# Substitutions in a nanobody directed at a Halovenus HTH domain-containing protein

Target, an HTH domain-containing protein from Halovenus (possibly one domain of it): MSEHGRETTYGLEDVTAVFEAREDYAEPLTATEVADELGCSRRTALNKLHDLESETDLTSKTVGARSRVWWIPVHV

Starting nanobody (VHH): QVQLVETGGGLVQPGGSLRLSCTASGFLANAKIMTWYRQAPGKQRELVAVINSALGTTNYTDSVRGRFTISRDNTKNMVYLQMNSLKPEDTAVYYCNVVLSKSWGQGTQVTVSS

Structure prediction before any mutation:
């Protein structure tokens, strides 16, 4: 058994799966939308989105006044 | 980090077939969306095929639709590209990838002799 995360129920793969389950997997999502799918707080989802963005090609930008969206970058 | 290994390339005559294989391991190896890309000499890398295991769907760039089939082995982290009715314009290095991966494998060369 490797080092366990205390009561950690999801990892970066779980956040990735939120995007993968969309009909358009490149659809931009807000932290609130990700949180709703994971069943966690917006703050938790935001932290995980930042972690995933730092480790992967996940991309984000600010839209409107202070909203941020994340998406899987794809070109086809 | 994810490790990607492509195999199965080779030299084939027009109209021939090849089956490419891709093994993914490491971080994101369990991603539900896996892809094949190709890069011909002097051209930009282009997406060829996508398999989405979360939705059970596949999609293809127009130039290969009906000729190429992407598939995945549910018991392994392996993805395949069955290439039929090959044409000289399919000549390229083929790469697989998992969605969101920053890294690439070495690719496998496919050459269709004219």
């Amino acid at each position: 058994m490797s080092e366990h995360g205390r009561e950690t129920t999801y990892g970066l793969e779980d956040v990735t799966a939120v995007f993968e389950a969309r009909e358009d997997y490149a659809e931009p999502l807000t932290a609130t939308e990700v949180a709703d799918e994971l069943g966690c707080s917006r703050r938790t989802a935001l932290n995980k989105l930042h972690d995933l963005e730092s480790e992967t090609d996940l991309t984000s930008k600010t839209v409107g006044a202070r909203s941020r969206v994340w998406w899987i970058p794809v070109h086809v | 980090q994810v490790q990607l290994v492509e195999t199965g390339g080779g030299l084939v005559q027009p109209g021939g077939s090849l089956r490419l294989s891709c093994t993914a391991s490491g971080f994101l190896a369990n991603a539900k969306i896996m892809t094949w890309y190709r890069q011909a000499p002097g051209k930009q890398r282009e997406l060829v095929a996508v398999i989405n295991s979360a939705l059970g769907t596949t999609n293809y760039t127009d130039s290969v639709r009906g000729r190429f089939t992407i598939s995945r082995d549910n018991t392994k982290n392996m993805v395949y590209l069955q290439m039929n009715s090959l044409k000289p314009e399919d000549t390229a290095v083929y790469y697989c990838n998992v969605v969101l991966s920053k890294s690439w494998g070495q690719g496998t060369q496919v050459t269709v002799s004219s």

The site combined acidic and nonpolar residues. The binder's CDR1 lay against target L12, E20, Y25, E55 and T56, and CDR2 against target E20, A21, E23 and Y25. CDR3 reached target E20, T56 to L58 and I72, while framework L47 touched target V76.

All structures and binding effects described here were computed, not measured. Numbering is sequential along each chain and follows no antibody scheme. Each step was made on, and compared with, the parent sequence, meaning the best design up to that point.

## Step 1. F27->M, L28->W, L55->E and K102->H

These substitutions spanned all three CDRs. Binder F27 had rested on target L12, E55 and T56, L55 on target A21 and E23, and K102 on target T56, while L28 only grazed the surface. The variant was predicted to bind far worse. It had no reliable pose, and no single substitution could be blamed.

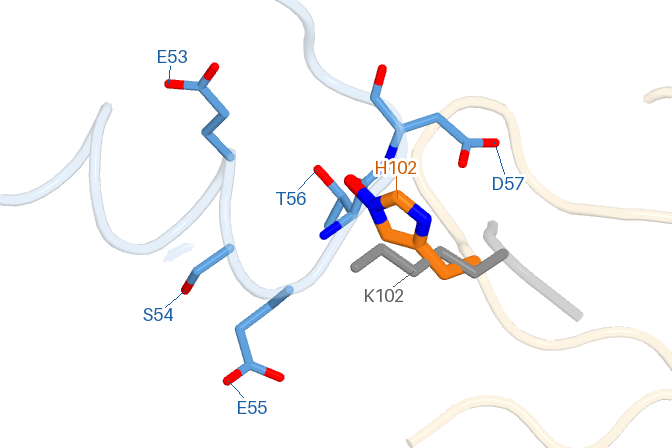
K102->H beside target E53 to D57, with the old side chain in gray, the new one in orange and target residues in blue. Here and below, any dashes link polar atoms that lie close in one sampled model; some don't hold up in repeat predictions, and the text doesn't count them.

## Step 2. I33->H, N52->W, L100->R and S101->H

Binder I33 and N52 had hydrogen-bonded to target E20. In CDR3, L100 had packed against target T56 to L58 and I72, and S101 had brushed target D57. Together the substitutions were predicted to destabilize the complex severely. No dependable pose emerged; a charge among nonpolar neighbours at binder position 100 was one possible cause.

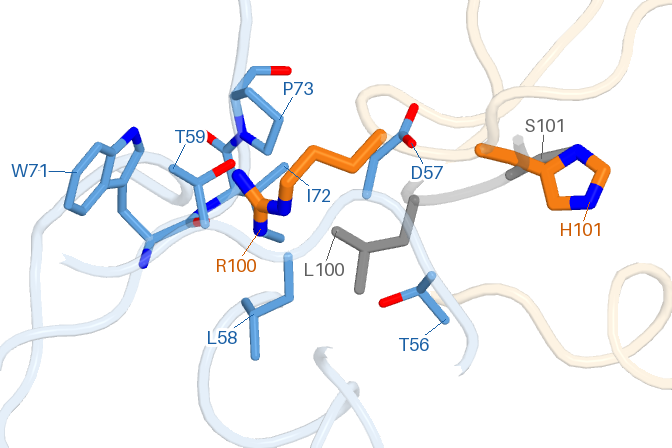
L100->R and S101->H, overlaid on the earlier design's pose, near target T56 to T59 and I72.

## Step 3. I33->Y

I33 in CDR1 had touched target E20 and Y25, with its backbone hydrogen-bonded to E20. Tyrosine here was predicted to bind worse. The nanobody could no longer be placed with confidence, perhaps because the ring was too large for the space.

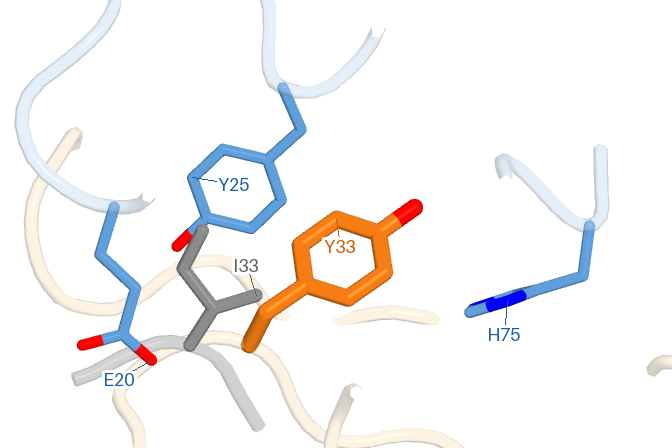
I33->Y with target E20, Y25 and H75.

## Step 4. K32->H and L100->I

Binder K32 had contacted target E20, and binder L100 target T56 to L58 and I72, each also making a backbone hydrogen bond. The pair was predicted to stabilize the complex and entered the parent sequence.

Both backbone bonds persisted, and I100 exchanged target L58 for L52. Binder L28 gained packing on target E13 and T16, and binder K102 bonded to the target T56 backbone. Isoleucine's branching may have suited this largely nonpolar patch, although its effect was not separated from that of histidine.

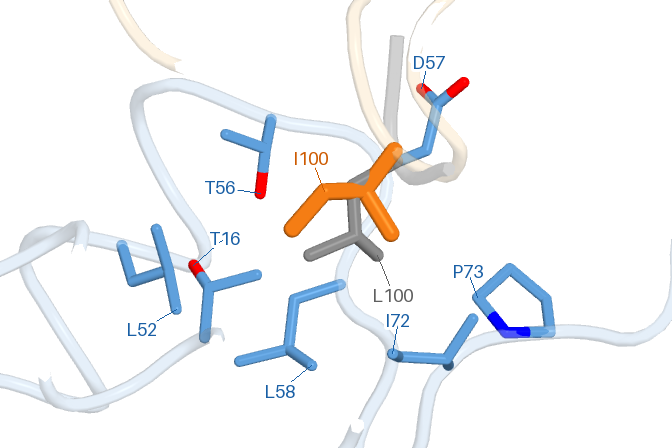
L100->I among target T16, L52, T56, D57, L58 and I72.

## Step 5. K102->R

K102 in CDR3 had lain along target E55 to D57, hydrogen-bonding to the T56 backbone. The arginine variant was predicted to bind better and became the parent sequence. R102 bonded to the backbones of target E53, S54 and T56 and formed a salt bridge with target D57, although binder I100 lost its packing on D57. The guanidinium group probably helped by reaching several acceptors while keeping the positive charge.

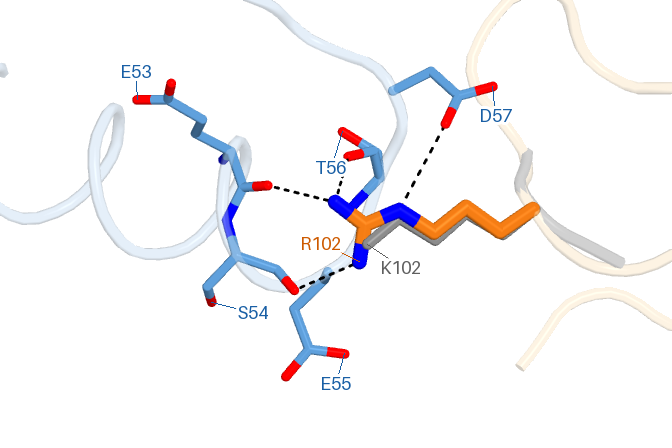
K102->R beside target E53 to D57.

## Step 6. R102->Y

Tyrosine replaced the binder arginine that had engaged the target backbone and D57. Predicted binding worsened. Y102 lay against target D57 and H75 without the hydrogen bonds or salt bridge, suggesting that aromatic packing could not compensate for them.

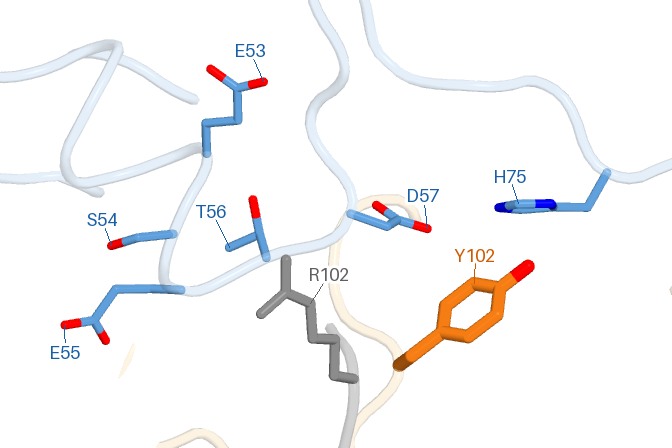
R102->Y with target E53 to D57 and H75.

## Step 7. A54->K, N59->M, V99->I and R102->L

In CDR2, A54 had skimmed target E20 and A21, and N59 had touched target V76. In CDR3, V99 had met target I72 and V74, and R102 had held its polar network. A large destabilization was predicted, with no trustworthy pose. Leucine cannot make arginine's side-chain bonds, but the other substitutions may also have contributed.

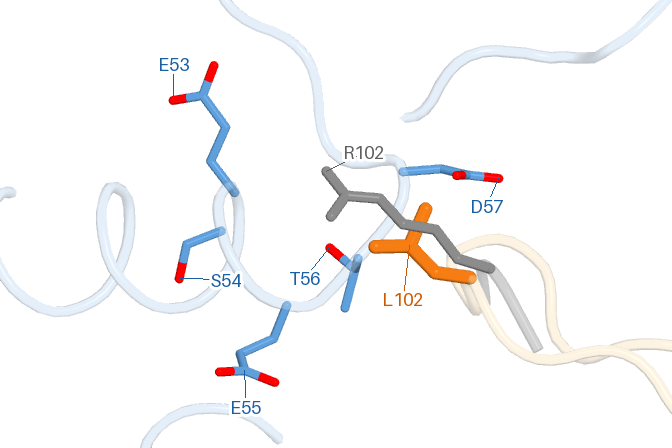
R102->L near target E53 to D57.

## Step 8. I33->L and R102->K

Binder I33 had contacted target E20 and Y25, and binder R102 had bonded to target E53, S54, T56 and D57. This variant was predicted to bind worse. L33 kept the same contacts, whereas K102 lost the salt bridge and hydrogen-bonded only to the target S54 backbone. Given step 5, the return to lysine was the likelier cause; the leucine was not tested alone.

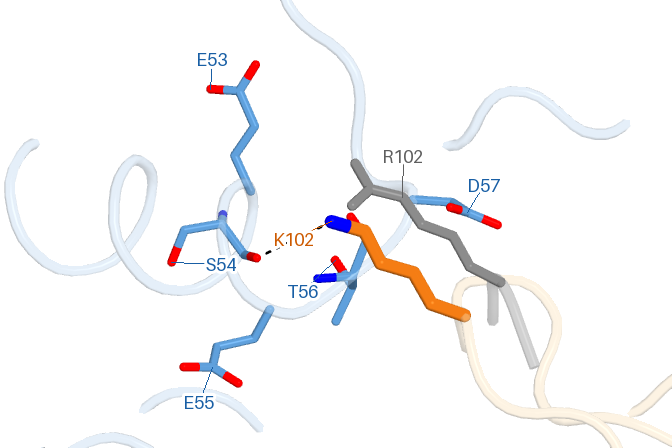
R102->K alongside target E53 to D57.

## Step 9. H32->R and I100->A

Binder H32 had sat on target E20, and binder I100 among target T16, L52, T56 and I72. The substitutions were predicted to destabilize the complex greatly. R32 preserved the histidine's contacts. A100 kept its backbone bond to target D57 but packed only against target I72, and binder N52 lost its bond to target E20. An underfilled patch was a plausible cause, though R32 could have shared responsibility.

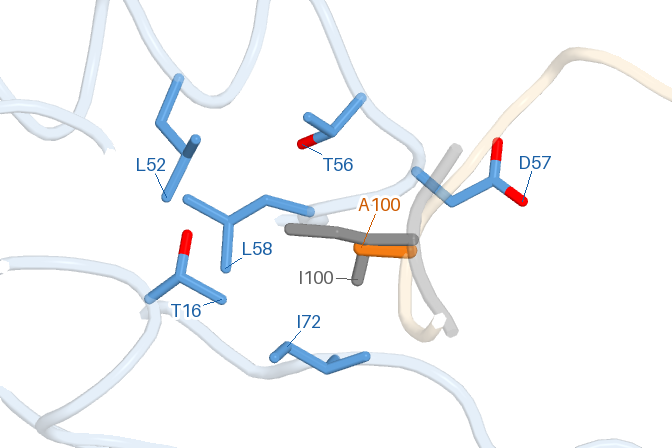
I100->A with target T16, L52, T56 and I72.

## Step 10. F27->W and H32->R

In CDR1, F27 had touched target L12 and T56, and H32 target E20. Much worse binding was predicted. W27 additionally reached target E13 and L52, but binder L28 lost its packing on E13, and binder N52 again lost its hydrogen bond. That loss in both R32 variants cast suspicion on the arginine without isolating it.

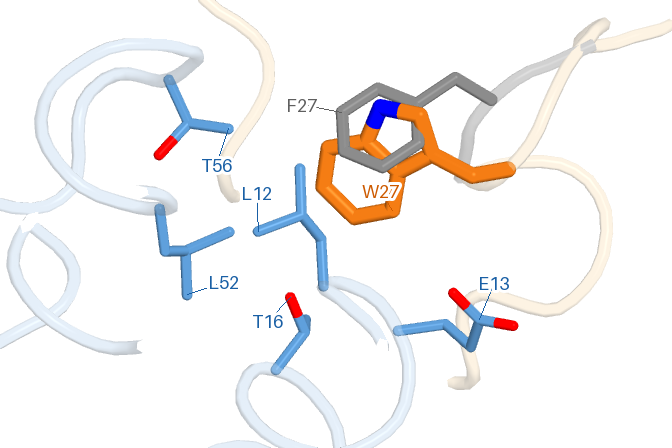
F27->W near target L12, E13, T16, L52 and T56.

## Step 11. A31->S

A31 in CDR1 had made only glancing contact with target E20. Serine was predicted to stabilize the complex and was carried forward. S31 remained at the fringe of target T16 and E20, so the contacts did not explain the gain.

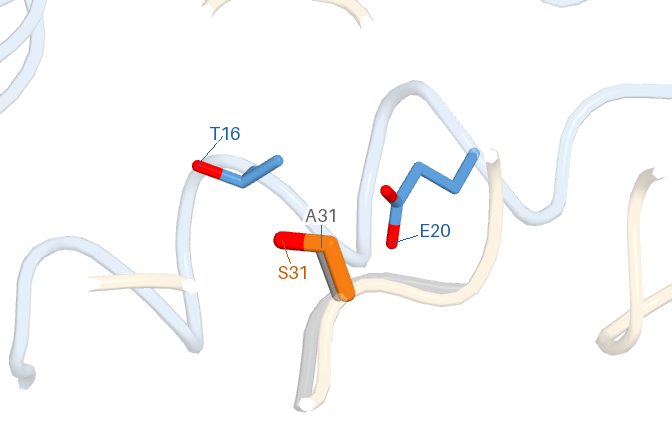
A31->S beside target T16 and E20.

## Step 12. N52->K and R102->Y

Binder N52 had bonded to the target E20 backbone, and binder R102 to the stretch from target E53 to D57. The variant was predicted to bind far worse, and its pose was uncertain. Y102 had already been unfavorable in step 6, and the larger loss here suggested an added cost from lysine.

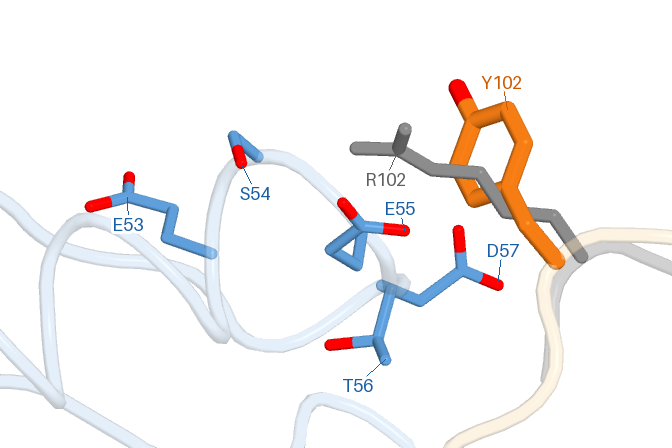
R102->Y, overlaid on the earlier design's pose, with target E53 to D57.

## Step 13. L55->F

L55 in CDR2 had leaned on target E23. Phenylalanine was predicted to destabilize the complex. It covered target A21 to E23, and binder S31 gained a hydrogen bond to target E20, but binder I33 and N52 both lost theirs. The larger ring may have shifted the loops around E20.

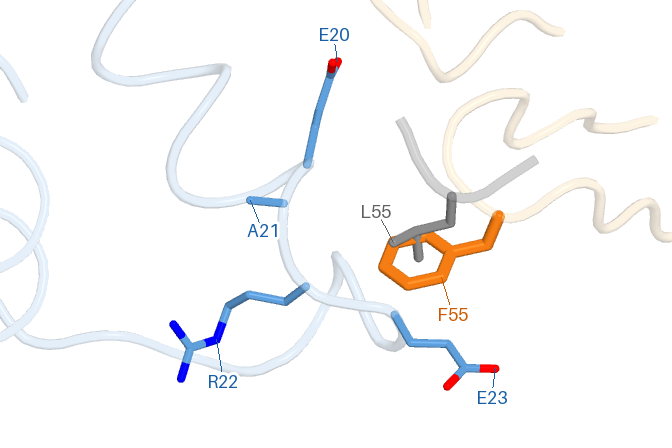
L55->F against target E20 to E23.

## Step 14. V50->I, S53->T, L55->V and G56->D

Within CDR2, V50 had touched target V76 and L55 target E23, while S53 and G56 had no persistent contacts. The combination was predicted to bind better and became the parent sequence.

Binder I50 now met target Y25, V55 met target A21, and A54 settled against target E20. Binder T53 and D56 still lacked steady contacts. CDR2 may have seated more closely, but no substitution could be credited individually.

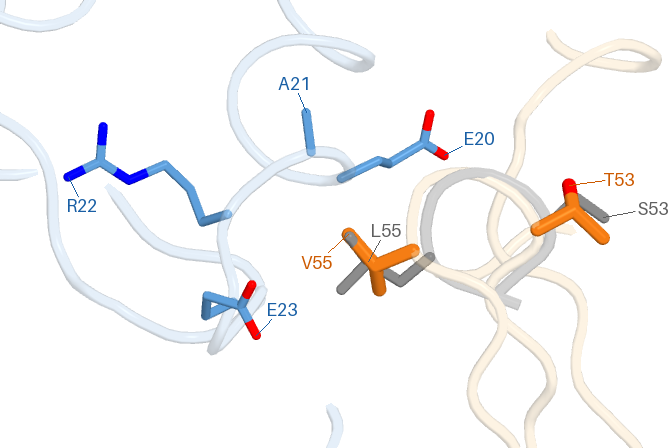
L55->V and S53->T with target E20 to E23.

## Step 15. L28->W

L28 in CDR1 had packed against target E13 and hydrogen-bonded to it through the binder backbone. With tryptophan, the nanobody was predicted to bind worse. W28 spread over target L12, E13, L52 and T56 but lacked that bond, which may have mattered more than the added surface.

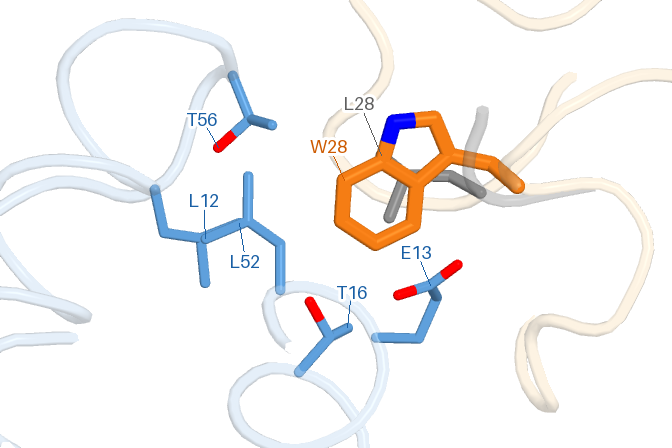
L28->W among target L12, E13, T16, L52 and T56.

## Step 16. N52->E

N52 in CDR2 had hydrogen-bonded to the target E20 backbone. Glutamate was predicted to destabilize the complex strongly. E52 lost the bond and lay against target Y25, which binder I50 no longer touched, and binder I33 lost its own bond to E20. A carboxylate cannot donate a hydrogen bond as an amide does, and nearby target acids probably repelled it.

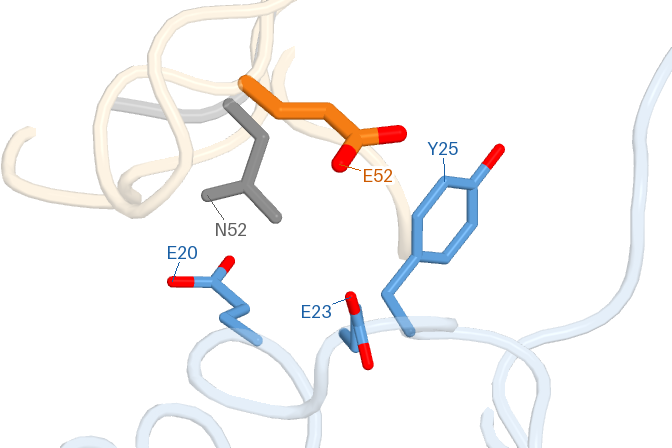
N52->E near target E20, E23 and Y25.

## Step 17. L28->Y

Binder L28, with its packing and backbone bond to target E13, was changed to tyrosine. The prediction was for worse binding. Y28 touched target L12, E13, L52 and T56 and hydrogen-bonded to target E55, yet the E13 bond disappeared and binder F27 lost target L12. As with tryptophan, accommodating a ring seemed to disturb CDR1.

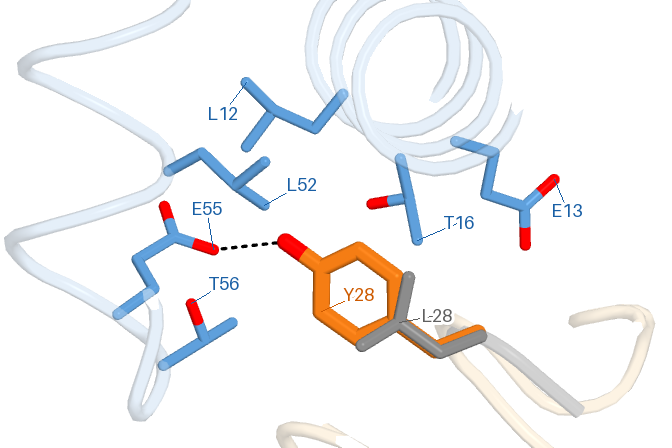
L28->Y with target L12, E13, L52, E55 and T56.

## Step 18. G26->T, F27->M, N30->D and I100->F

Binder G26 and N30 had grazed target E13, F27 had covered target T9, L12, E13 and T56, and I100 had occupied the patch around target L52 and I72. Predicted binding fell sharply.

M27 made no steady contact, and F100 touched more residues but lost the backbone bond to target D57. Binder L28 and I33 lost their backbone bonds too, and D30 brought a negative charge near target E13 and E20. Lost packing, crowding and repulsion were all possible causes.

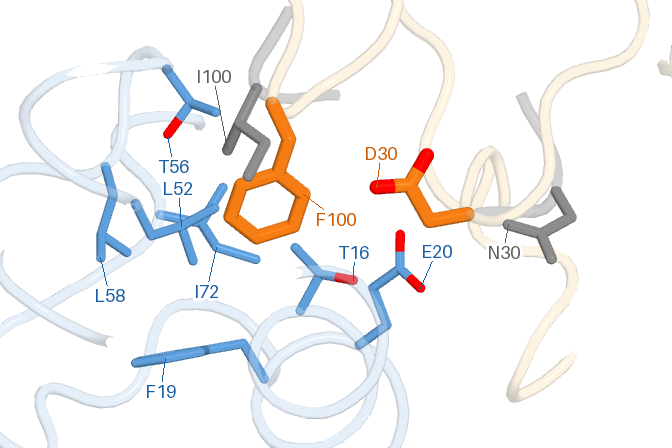
I100->F and N30->D with target T16, F19, E20, L52, L58 and I72.

## Step 19. I33->G

This substitution removed the binder side chain that had rested on target E20 and Y25. It was predicted to destabilize the complex severely. G33 kept the backbone bond to E20 but no packing. Binder N52 and V99 gained contact with target Y25, while binder L47, A54 and V99 lost contacts elsewhere. A cavity and a more flexible loop were likely explanations.

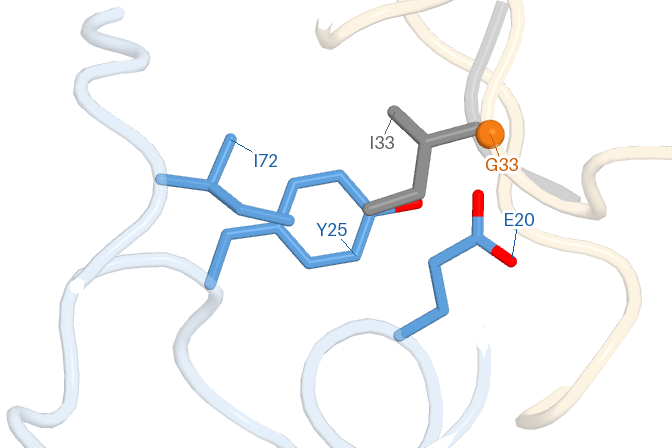
I33->G beside target E20, Y25 and I72.

## The final design and what the target favored

The best design came from step 14 and was predicted to bind far better than the start. It carried A31->S, K32->H, V50->I, S53->T, L55->V, G56->D, L100->I and K102->R.

Final nanobody: QVQLVETGGGLVQPGGSLRLSCTASGFLANSHIMTWYRQAPGKQRELVAIINTAVDTTNYTDSVRGRFTISRDNTKNMVYLQMNSLKPEDTAVYYCNVVISRSWGQGTQVTVSS

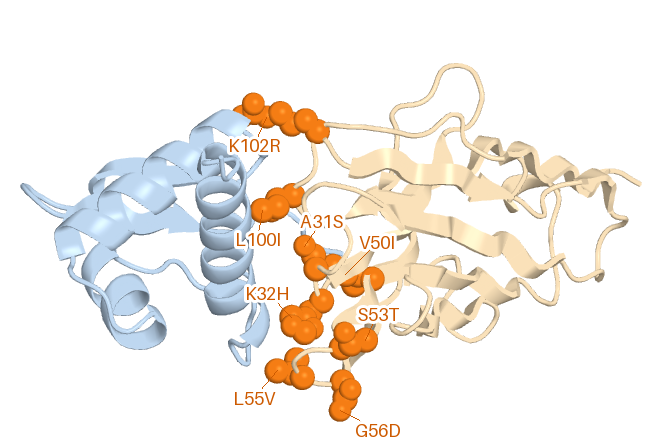
The whole final complex, with the target in pale blue, the binder in pale orange and side chains that differ from the start as orange spheres.

In CDR3, the predictions favored arginine at 102, bonding to target D57 and the nearby backbone, over lysine or tyrosine. They also favored designs with a medium aliphatic residue at 100, packed against target L52 and I72 with its backbone paired to D57.

Around target E20 and Y25, they favored isoleucine at binder 33 over glycine or tyrosine, a neutral amide at 52 and serine at 31. Binder H32, I50 and V55 were supported only in combinations. At the other end of CDR1, the preferred designs kept F27 on target L12 and leucine at 28 beside target E13.

The predictions argued against aromatic rings at binder 28, 33, 55 and 102, and against an acid at 52. Larger side chains repeatedly touched more of the target while predicted binding declined, so the favored packing was that which preserved the hydrogen bonds to target E13, E20 and D57.